Interviewer: A lone tryptophan stands out among the mostly aliphatic side chains of this site, on a DUF4258 domain-containing protein from Clostridia.

The target is: MNDFDIKMIKKLILKGQWLLSEHALDKLLERNLRIVDVLTSILNGEILEDYPDDPRGHSCLILGKKDNKYIHTVCGFQNKSLVIITSYIPELPKWIDERTRGGKYHE

The starting nanobody is: EVQLVESGGGLVQPGRSLTLSCAASGFNISTFLLGWYRQAPGKQRELVAAIFQNRTGYADSVKGRFTISRDNAKNSIYLQMNSLRPEDTALYYCAAEDVTILESYWGQGTQVTVSS

The predicted pose of the binder on its target:
């Protein structure tokens, strides 16, 4: 997407120009995800979906991988910094596999 | 040499409080994601509290009872544990995650046992 370029996202991570959203830290704890694994997955990742109408502002979904696990991360921008909004391991029923959303039962 | 050393564990009765400390050396904790993990026998290690920049997060099982904090001047991390329950019994580890080089450092752990 024009506003989200995976190369720019990776550059911001490497420059340390990123933030966790207010609830992102709680989600890491809830899901037992380490921040270094999330960051690693973004650095080898690709943009899977674009969310221009996200109520939190324009965001995107990044698909990446660490230690043979796929990790989804939702990112946005705030004040020229990348914002990590949430991260999770894609699972049924919402995700059939790492790229494919489930049907009407994917909440 | 990077080192994290936990202290403050022990045997306590349910409902009591305990404070864990973690002394860091060989690096400055101010830029790291800092956390307390615990591992009970036969269970996987779980993150129970974390602090990054000025934001804190807690596992639902400890929310409202545990408080993570840090003292940058002493290069130390703390976990205040109130209203302890038998299910809080575990080996507690201090961890520091370097978000620039993507490395994690771990202490050797301090045992907390909550028993009536």
């Amino acid at each position: 997407m024009n506003d989200f370029d995976i190369k720019m996202i990776k550059k911001l991570i490497l420059k340390g120009q990123w933030l966790l959203s207010e609830h992102a830290l709680d989600k890491l704890l809830e899901r037992n995800l380490r921040i270094v694994d999330v960051l690693t997955s973004i650095l080898n990742g690709e943009i899977l979906e674009d969310y221009p109408d996200d109520p939190r502002g324009h965001s995107c979904l990044i698909l990446g991988k660490k230690d043979n696990k796929y990790i989804h991360t939702v990112c946005g921008f705030q004040n020229k910094s990348l914002v990590i909004i949430t991260s999770y391991i894609p699972e049924l029923p919402k995700w059939i596999d790492e790229r494919t959303r489930g049907g009407k039962y994917h909440e | 040499e990077v080192q994290l050393v936990e202290s403050g564990g022990g045997l306590v009765q349910p409902g009591r409080s305990l404070t864990l400390s973690c002394a860091a050396s060989g690096f400055n904790i101010s830029t790291f994601l800092l956390g307390w993990y615990r591992q009970a026998p036969g269970k996987q290690r779980e993150l129970v509290a974390a602090i990054f920049q000025n934001r804190t997060g807690y596992a639902d099982s400890v929310k409202g009872r545990f408080t993570i904090s840090r003292d940058n001047a002493k290069n130390s991390i703390y976990l205040q544990m109130n209203s302890l329950r038998p299910e809080d019994t575990a080996l507690y580890y201090c961890a520091a995650e370097d978000v620039t080089i993507l490395e994690s450092y771990w202490g050797q752990g301090t045992q907390v046992t909550v028993s009536s």

How should I read the comparisons?

Designer: Every structure, and every gain, loss or tie, is computed rather than measured. Each design makes swaps in the reference, the best binder so far. Numbering is sequential along each chain, with no antibody scheme.

Interviewer: True or false: the design with Leu33Asp, Phe52Glu and Asp98Asn binds less tightly than the start.

Designer: True, far less tightly by prediction, with no reliable pose. Leu33 in CDR1 originally meets target Ile35, and Phe52 in CDR2 covers target Trp18 and Leu20. Carboxylates probably suit these greasy partners poorly, though no swap is isolated.

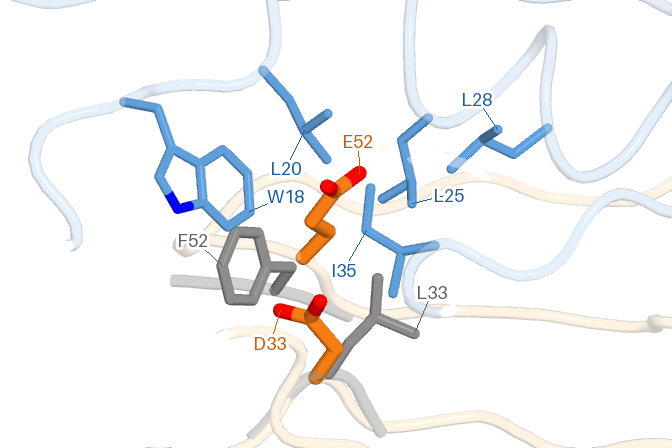
Phe52Glu and Leu33Asp on the earlier pose, with old side chains gray, new ones orange, and target Trp18, Leu20 and Ile35 among the blue residues. These views use one predicted model apiece and draw its polar contacts as dashes; only those that persist from model to model count as bonds in the text.

Interviewer: Could Ser104Val give the binder a tighter hold?

Designer: Yes, a far tighter predicted hold. This CDR3 position trades a hydrogen bond to target Arg34 for packing against Arg34 and Val36. Burying nonpolar surface plausibly outweighs a bond that water can replace. This becomes the reference.

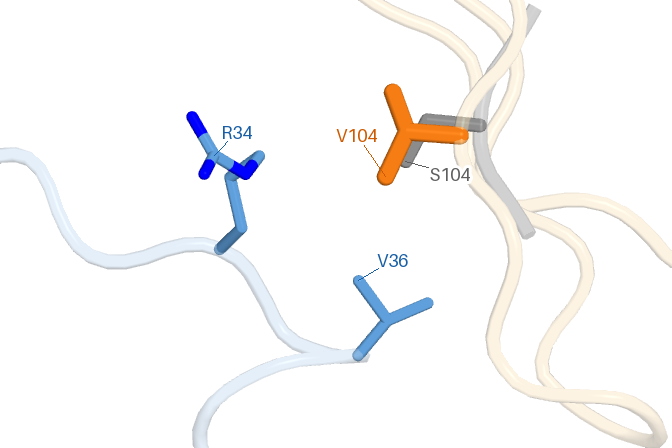
Ser104Val beside target Arg34 and Val36.

Interviewer: Could Glu97Phe boost binding?

Designer: No, predicted binding falls sharply, and the pose is uncertain. Glu97 in CDR3 lies against target Arg34, Ile35 and Val36, hydrogen bonding to the backbone of the latter two. Phenylalanine has no polar atom to offer there.

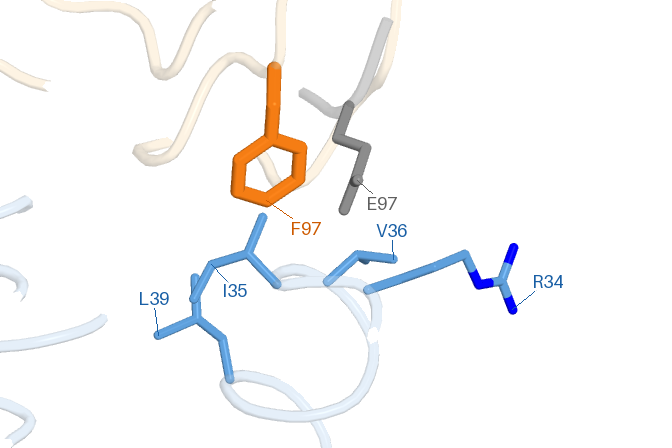
Glu97Phe beside target Arg34, Ile35 and Val36.

Interviewer: True or false: Tyr58Gln, Glu103Leu and Val104Tyr together weaken binding.

Designer: True, the model has it weaker. Binder positions 58 and 103 still only graze the target, and Tyr104 keeps valine's partners, target Arg34 and Val36. The contacts don't explain the loss.

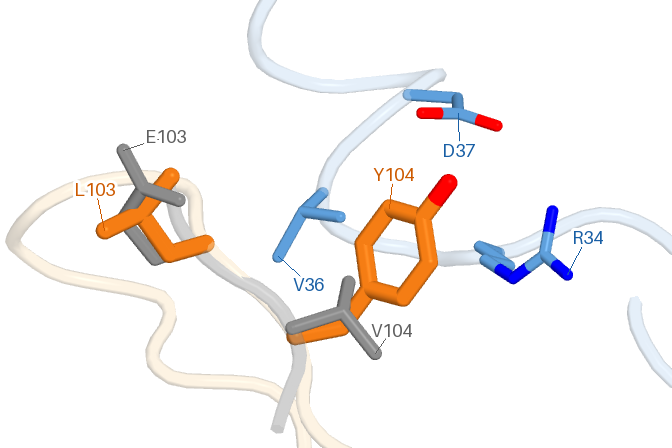
Val104Tyr and Glu103Leu near target Arg34, Val36 and Asp37.

Interviewer: Could Leu102Val tighten the hold?

Designer: No, the computed hold is far looser, with no dependable pose. Leu102 in CDR3 spans target Val36, Leu39 and Thr40 along a helix. The shorter valine may be unable to reach across them.

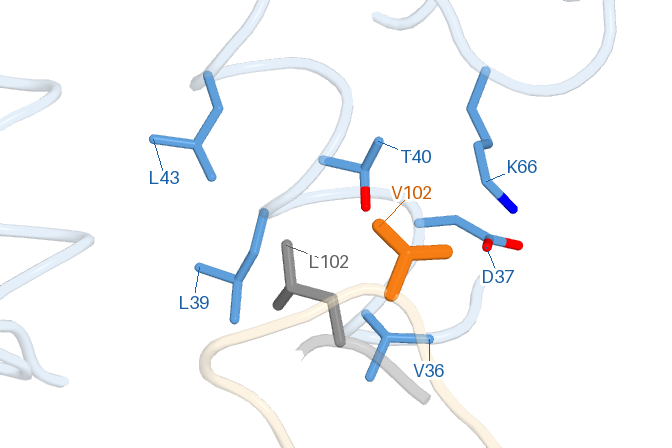
Leu102Val on the earlier pose, near target Val36, Leu39 and Thr40.

Interviewer: Could Arg55Leu raise affinity?

Designer: Yes, predicted affinity rises. Arg55 in CDR2 hydrogen bonds to the backbone of target Leu20 and Ser21 and rests against Glu22. Leucine keeps only the Glu22 contact, so perhaps those bonds don't repay the cost of immobilizing and desolvating arginine. Leu55 joins Val104 in the reference.

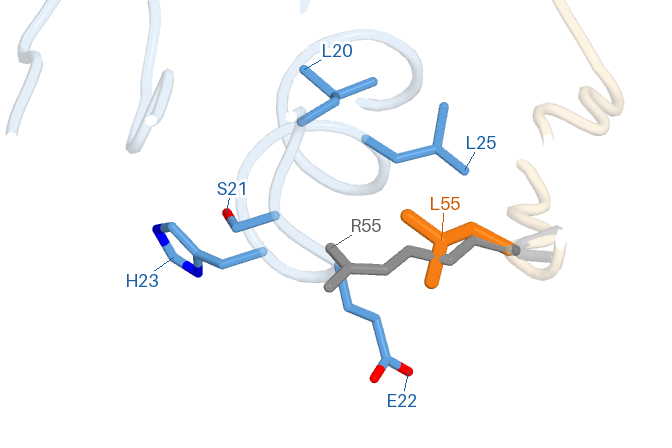
Arg55Leu beside target Leu20, Ser21 and Glu22.

Interviewer: True or false: the Glu97Ile design binds less tightly than the reference.

Designer: True, much less tightly in the model, which finds no convincing placement. Isoleucine might seem a match for target Ile35 and Val36, but it may cover their backbone without replacing glutamate's polar interactions.

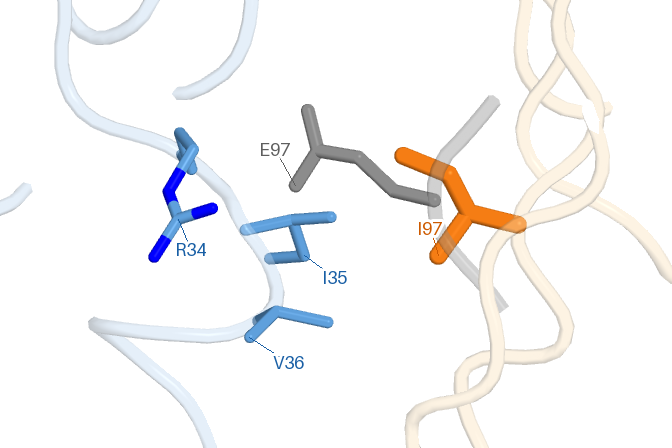
Glu97Ile beside target Arg34, Ile35 and Val36.

Interviewer: Could Thr56Lys give a firmer grip?

Designer: No, the expected grip stays similar. Thr56 in CDR2 skims target Leu25 and Asp26, and lysine adds only a glancing contact with Glu22. The nearby acids apparently offer its charge little, and the reference stands.

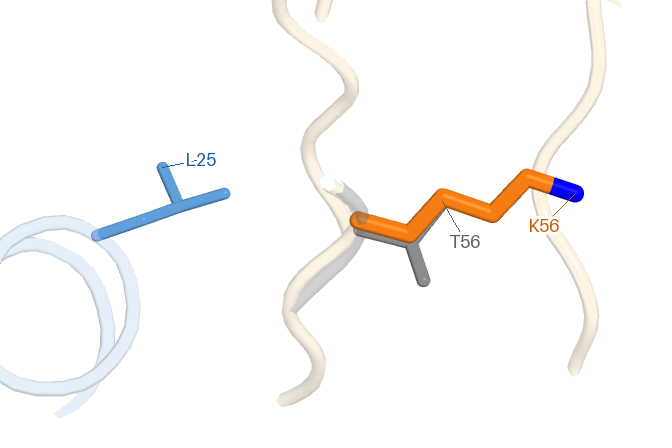
Thr56Lys near target Leu25.

Interviewer: Could Phe52Pro, Tyr58Trp and Asp98Asn boost binding?

Designer: No, computed binding drops steeply, leaving no trustworthy pose. Binder positions 58 and 98 have little contact to lose, whereas proline removes the ring lying on target Trp18 and Leu20 and constrains CDR2. That is a plausible cause, but any of the three could contribute.

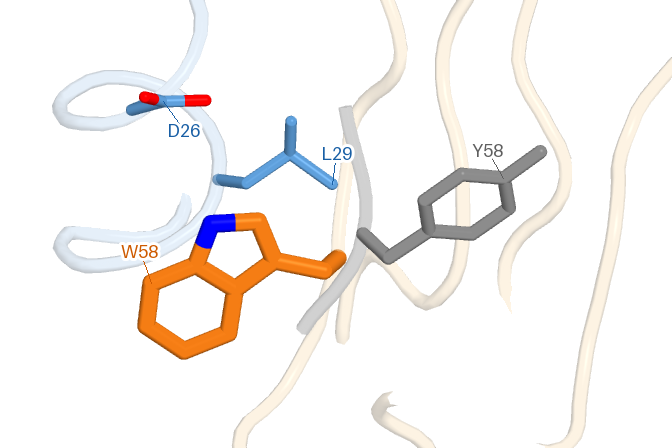
Tyr58Trp on the earlier pose, near target Asp26 and Leu29.

Interviewer: True or false: combining Phe52Gln, Leu55Tyr and Tyr58Pro weakens binding.

Designer: True, the predicted loss is large and the pose unresolved. The swaps alter the side chains facing target Trp18, Leu20 and Glu22, while proline may distort the binder's backbone. Their effects can't be separated here.

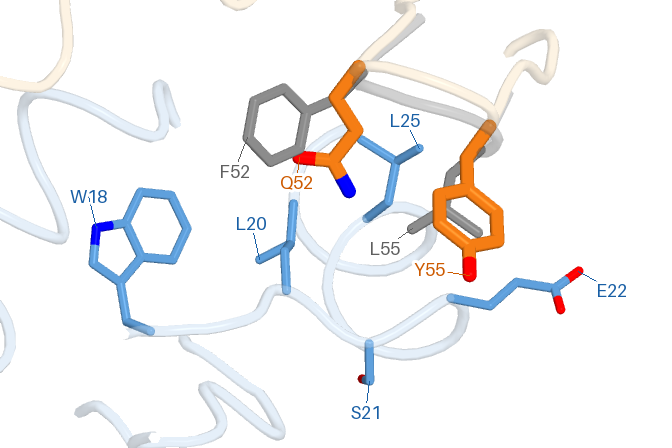
Phe52Gln and Leu55Tyr on the earlier pose, near target Trp18, Leu20 and Glu22.

Interviewer: Could Leu55Ile, Tyr58His and Val104Ile tighten the hold?

Designer: No, the modelled hold is about the same. Ile55 reaches target Ser21 and Leu25 as well as Glu22, Ile104 keeps target Arg34 but loses Val36, and His58 stays peripheral. Gains and losses may cancel, and the reference is unchanged.

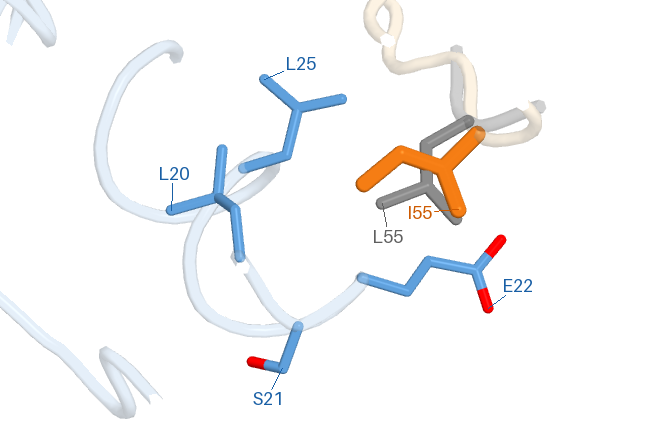
Leu55Ile beside target Ser21, Glu22 and Leu25.

Interviewer: Could Glu97Tyr improve affinity?

Designer: No, expected affinity is far lower, without a credible pose. Tyrosine has a polar tip, but its long ring probably can't place that tip where glutamate meets the backbone of target Ile35 and Val36.

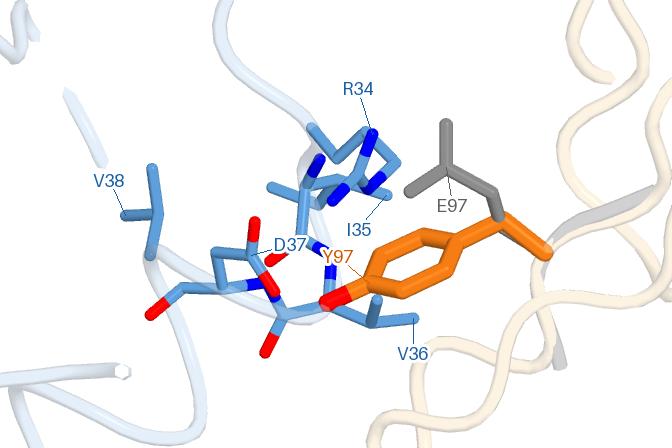
Glu97Tyr on the earlier pose, near target Arg34, Ile35 and Val36.

Interviewer: True or false: the Val99Ile design binds less tightly.

Designer: True, it is predicted to bind less tightly. Val99 in CDR3 nestles among target Trp18, Ile35 and Leu39. Isoleucine loses Ile35, although binder Tyr37 gains contact with target Arg34. A larger residue losing a partner suggests that the extra carbon disturbs a close fit.

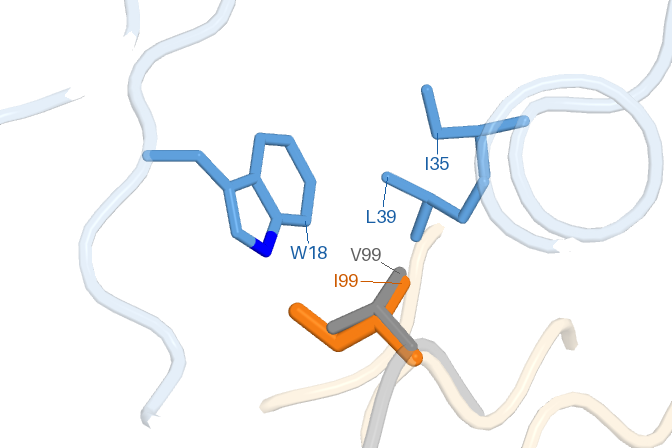
Val99Ile among target Trp18, Ile35 and Leu39.

Interviewer: Could Leu55Tyr alone give a tighter hold?

Designer: No, a looser one in the model. Tyrosine adds target Ser21 to the Glu22 contact, and binder Tyr37 meets target Arg34, but binder Leu102 loses target Val36. The bulky ring may shift how the whole binder sits.

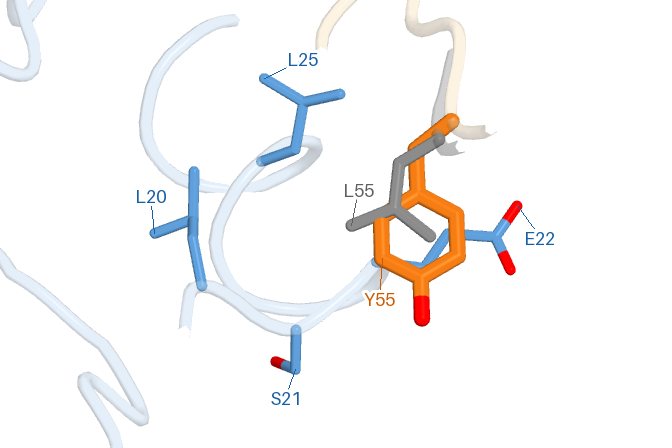
Leu55Tyr beside target Ser21 and Glu22.

Interviewer: Could Phe52Ile boost binding?

Designer: No, predicted binding is much reduced. Isoleucine keeps target Leu20 and gains Leu25, but leaves Trp18, while binder Glu97 and Val99 both lose their packing against target Ile35. New hydrogen bonds from binder Gln53 to the backbone of target Trp18 and Leu20 don't compensate, nor does binder Tyr37 meeting target Arg34. An aromatic ring against the tryptophan appears to matter beyond mere greasiness.

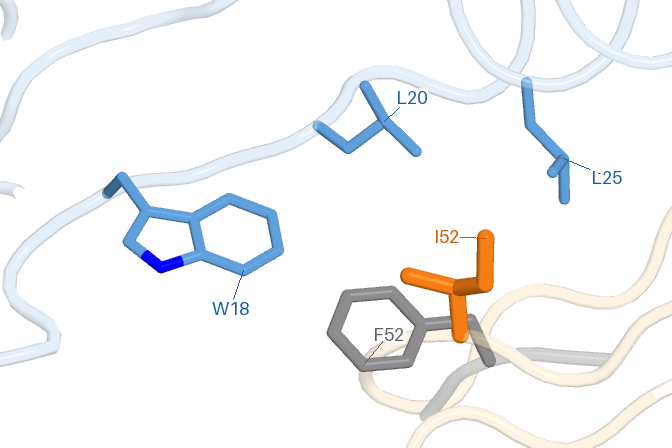
Phe52Ile beside target Trp18, Leu20 and Leu25.

Interviewer: True or false: Asp98Phe weakens binding.

Designer: True, and the computed drop is large. Either residue only brushes target Val36, so the contacts give no explanation. Aspartate might help CDR3 keep its shape.

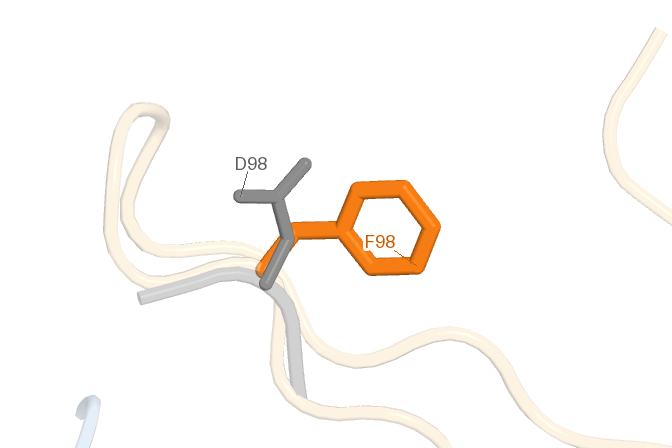
Asp98Phe, with no target residue close enough to draw.

Interviewer: Could Leu33Phe, Tyr58Ser and Glu97His strengthen the hold?

Designer: Yes, the predicted hold is tighter. Phe33 extends beyond target Ile35 to Leu25 and Leu28, while Ser58 remains at the fringe by target Leu29. His97 stays against target Ile35 and Val36, giving up the backbone hydrogen bonds and the Arg34 contact. The broader hydrophobic packing may offset that, but no single swap can take the credit. All three enter the reference.

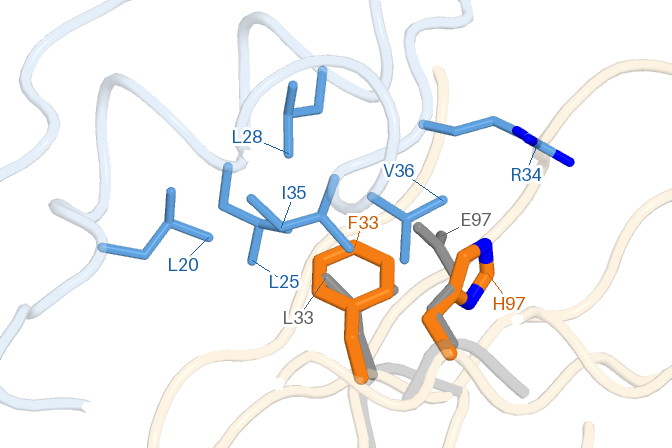
Glu97His and Leu33Phe near target Leu25, Leu28, Ile35 and Val36.

Interviewer: Could Thr56Phe raise affinity?

Designer: No, modelled affinity stays level. Like threonine, the ring hardly reaches target Leu25, so it presumably buries little extra surface. The reference keeps threonine.

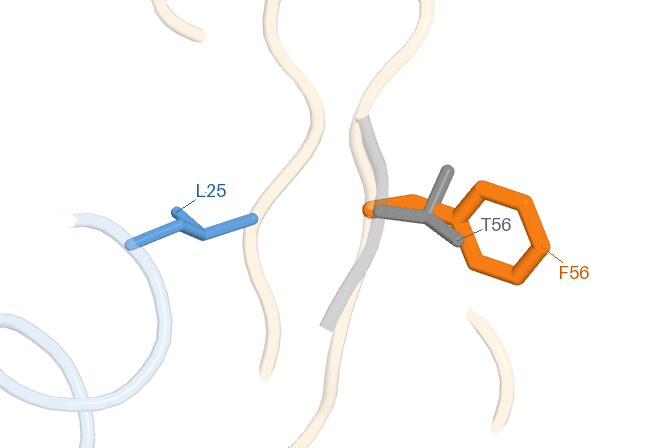
Thr56Phe near target Leu25.

Interviewer: True or false: the Gly57Ile design binds less tightly.

Designer: True, far less tightly by prediction, with no settled pose. Gly57 in CDR2 sits just within reach of target Leu25 and Leu29. A branched side chain may crowd that helix, or the loop may need glycine's flexibility.

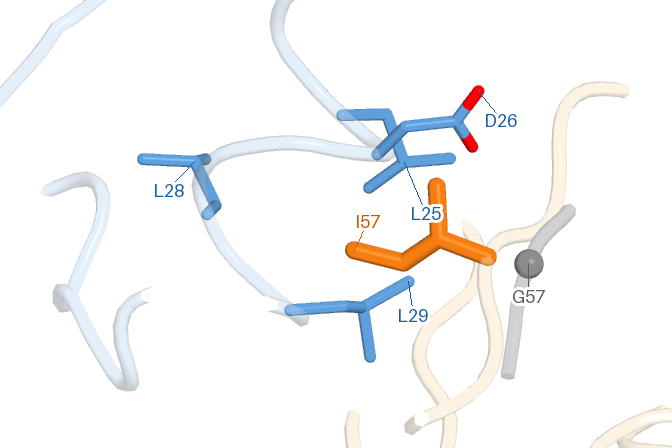
Gly57Ile on the earlier pose, near target Leu25 and Leu29.

Interviewer: Which design comes out best overall?

Designer: The one carrying Leu33Phe, Arg55Leu, Tyr58Ser, Glu97His and Ser104Val. It is predicted to bind far better than the start, with a confidently modelled interface.

Its sequence is: EVQLVESGGGLVQPGRSLTLSCAASGFNISTFFLGWYRQAPGKQRELVAAIFQNLTGSADSVKGRFTISRDNAKNSIYLQMNSLRPEDTALYYCAAHDVTILEVYWGQGTQVTVSS

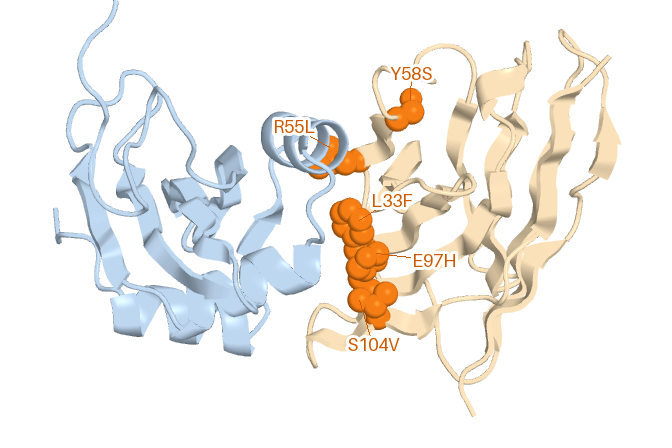
The final complex, with the target pale blue, the binder pale orange and side chains differing from the start as orange spheres.

Interviewer: What does this target want from a binder?

Designer: The predictions favor closely fitted hydrophobic packing. That means aromatic Phe52 against target Trp18 and Leu20, compact Val99 among target Trp18, Ile35 and Leu39, and the longer Leu102 across target Val36, Leu39 and Thr40. Modest aliphatic side chains suit binder positions 55 and 104, facing target Glu22 and Val36 respectively.

The favored combination also lays Phe33 across target Leu25, Leu28 and Ile35. Binder position 97 seems to need polarity of the right shape: glutamate, or histidine alongside its companion swaps. In the framework, Arg45 and Leu47 make backbone hydrogen bonds to target Asn32, and Leu47 rests on target Leu29, though neither is varied.

The predictions argue against phenylalanine, isoleucine or tyrosine at binder position 97, removing the ring at 52, enlarging 99, shortening 102, tyrosine at 55, and bulky hydrophobic residues at 57 or 98. Light contact doesn't make a position free to change: 56 accepts both lysine and phenylalanine, but Gly57 and Asp98 look best left alone.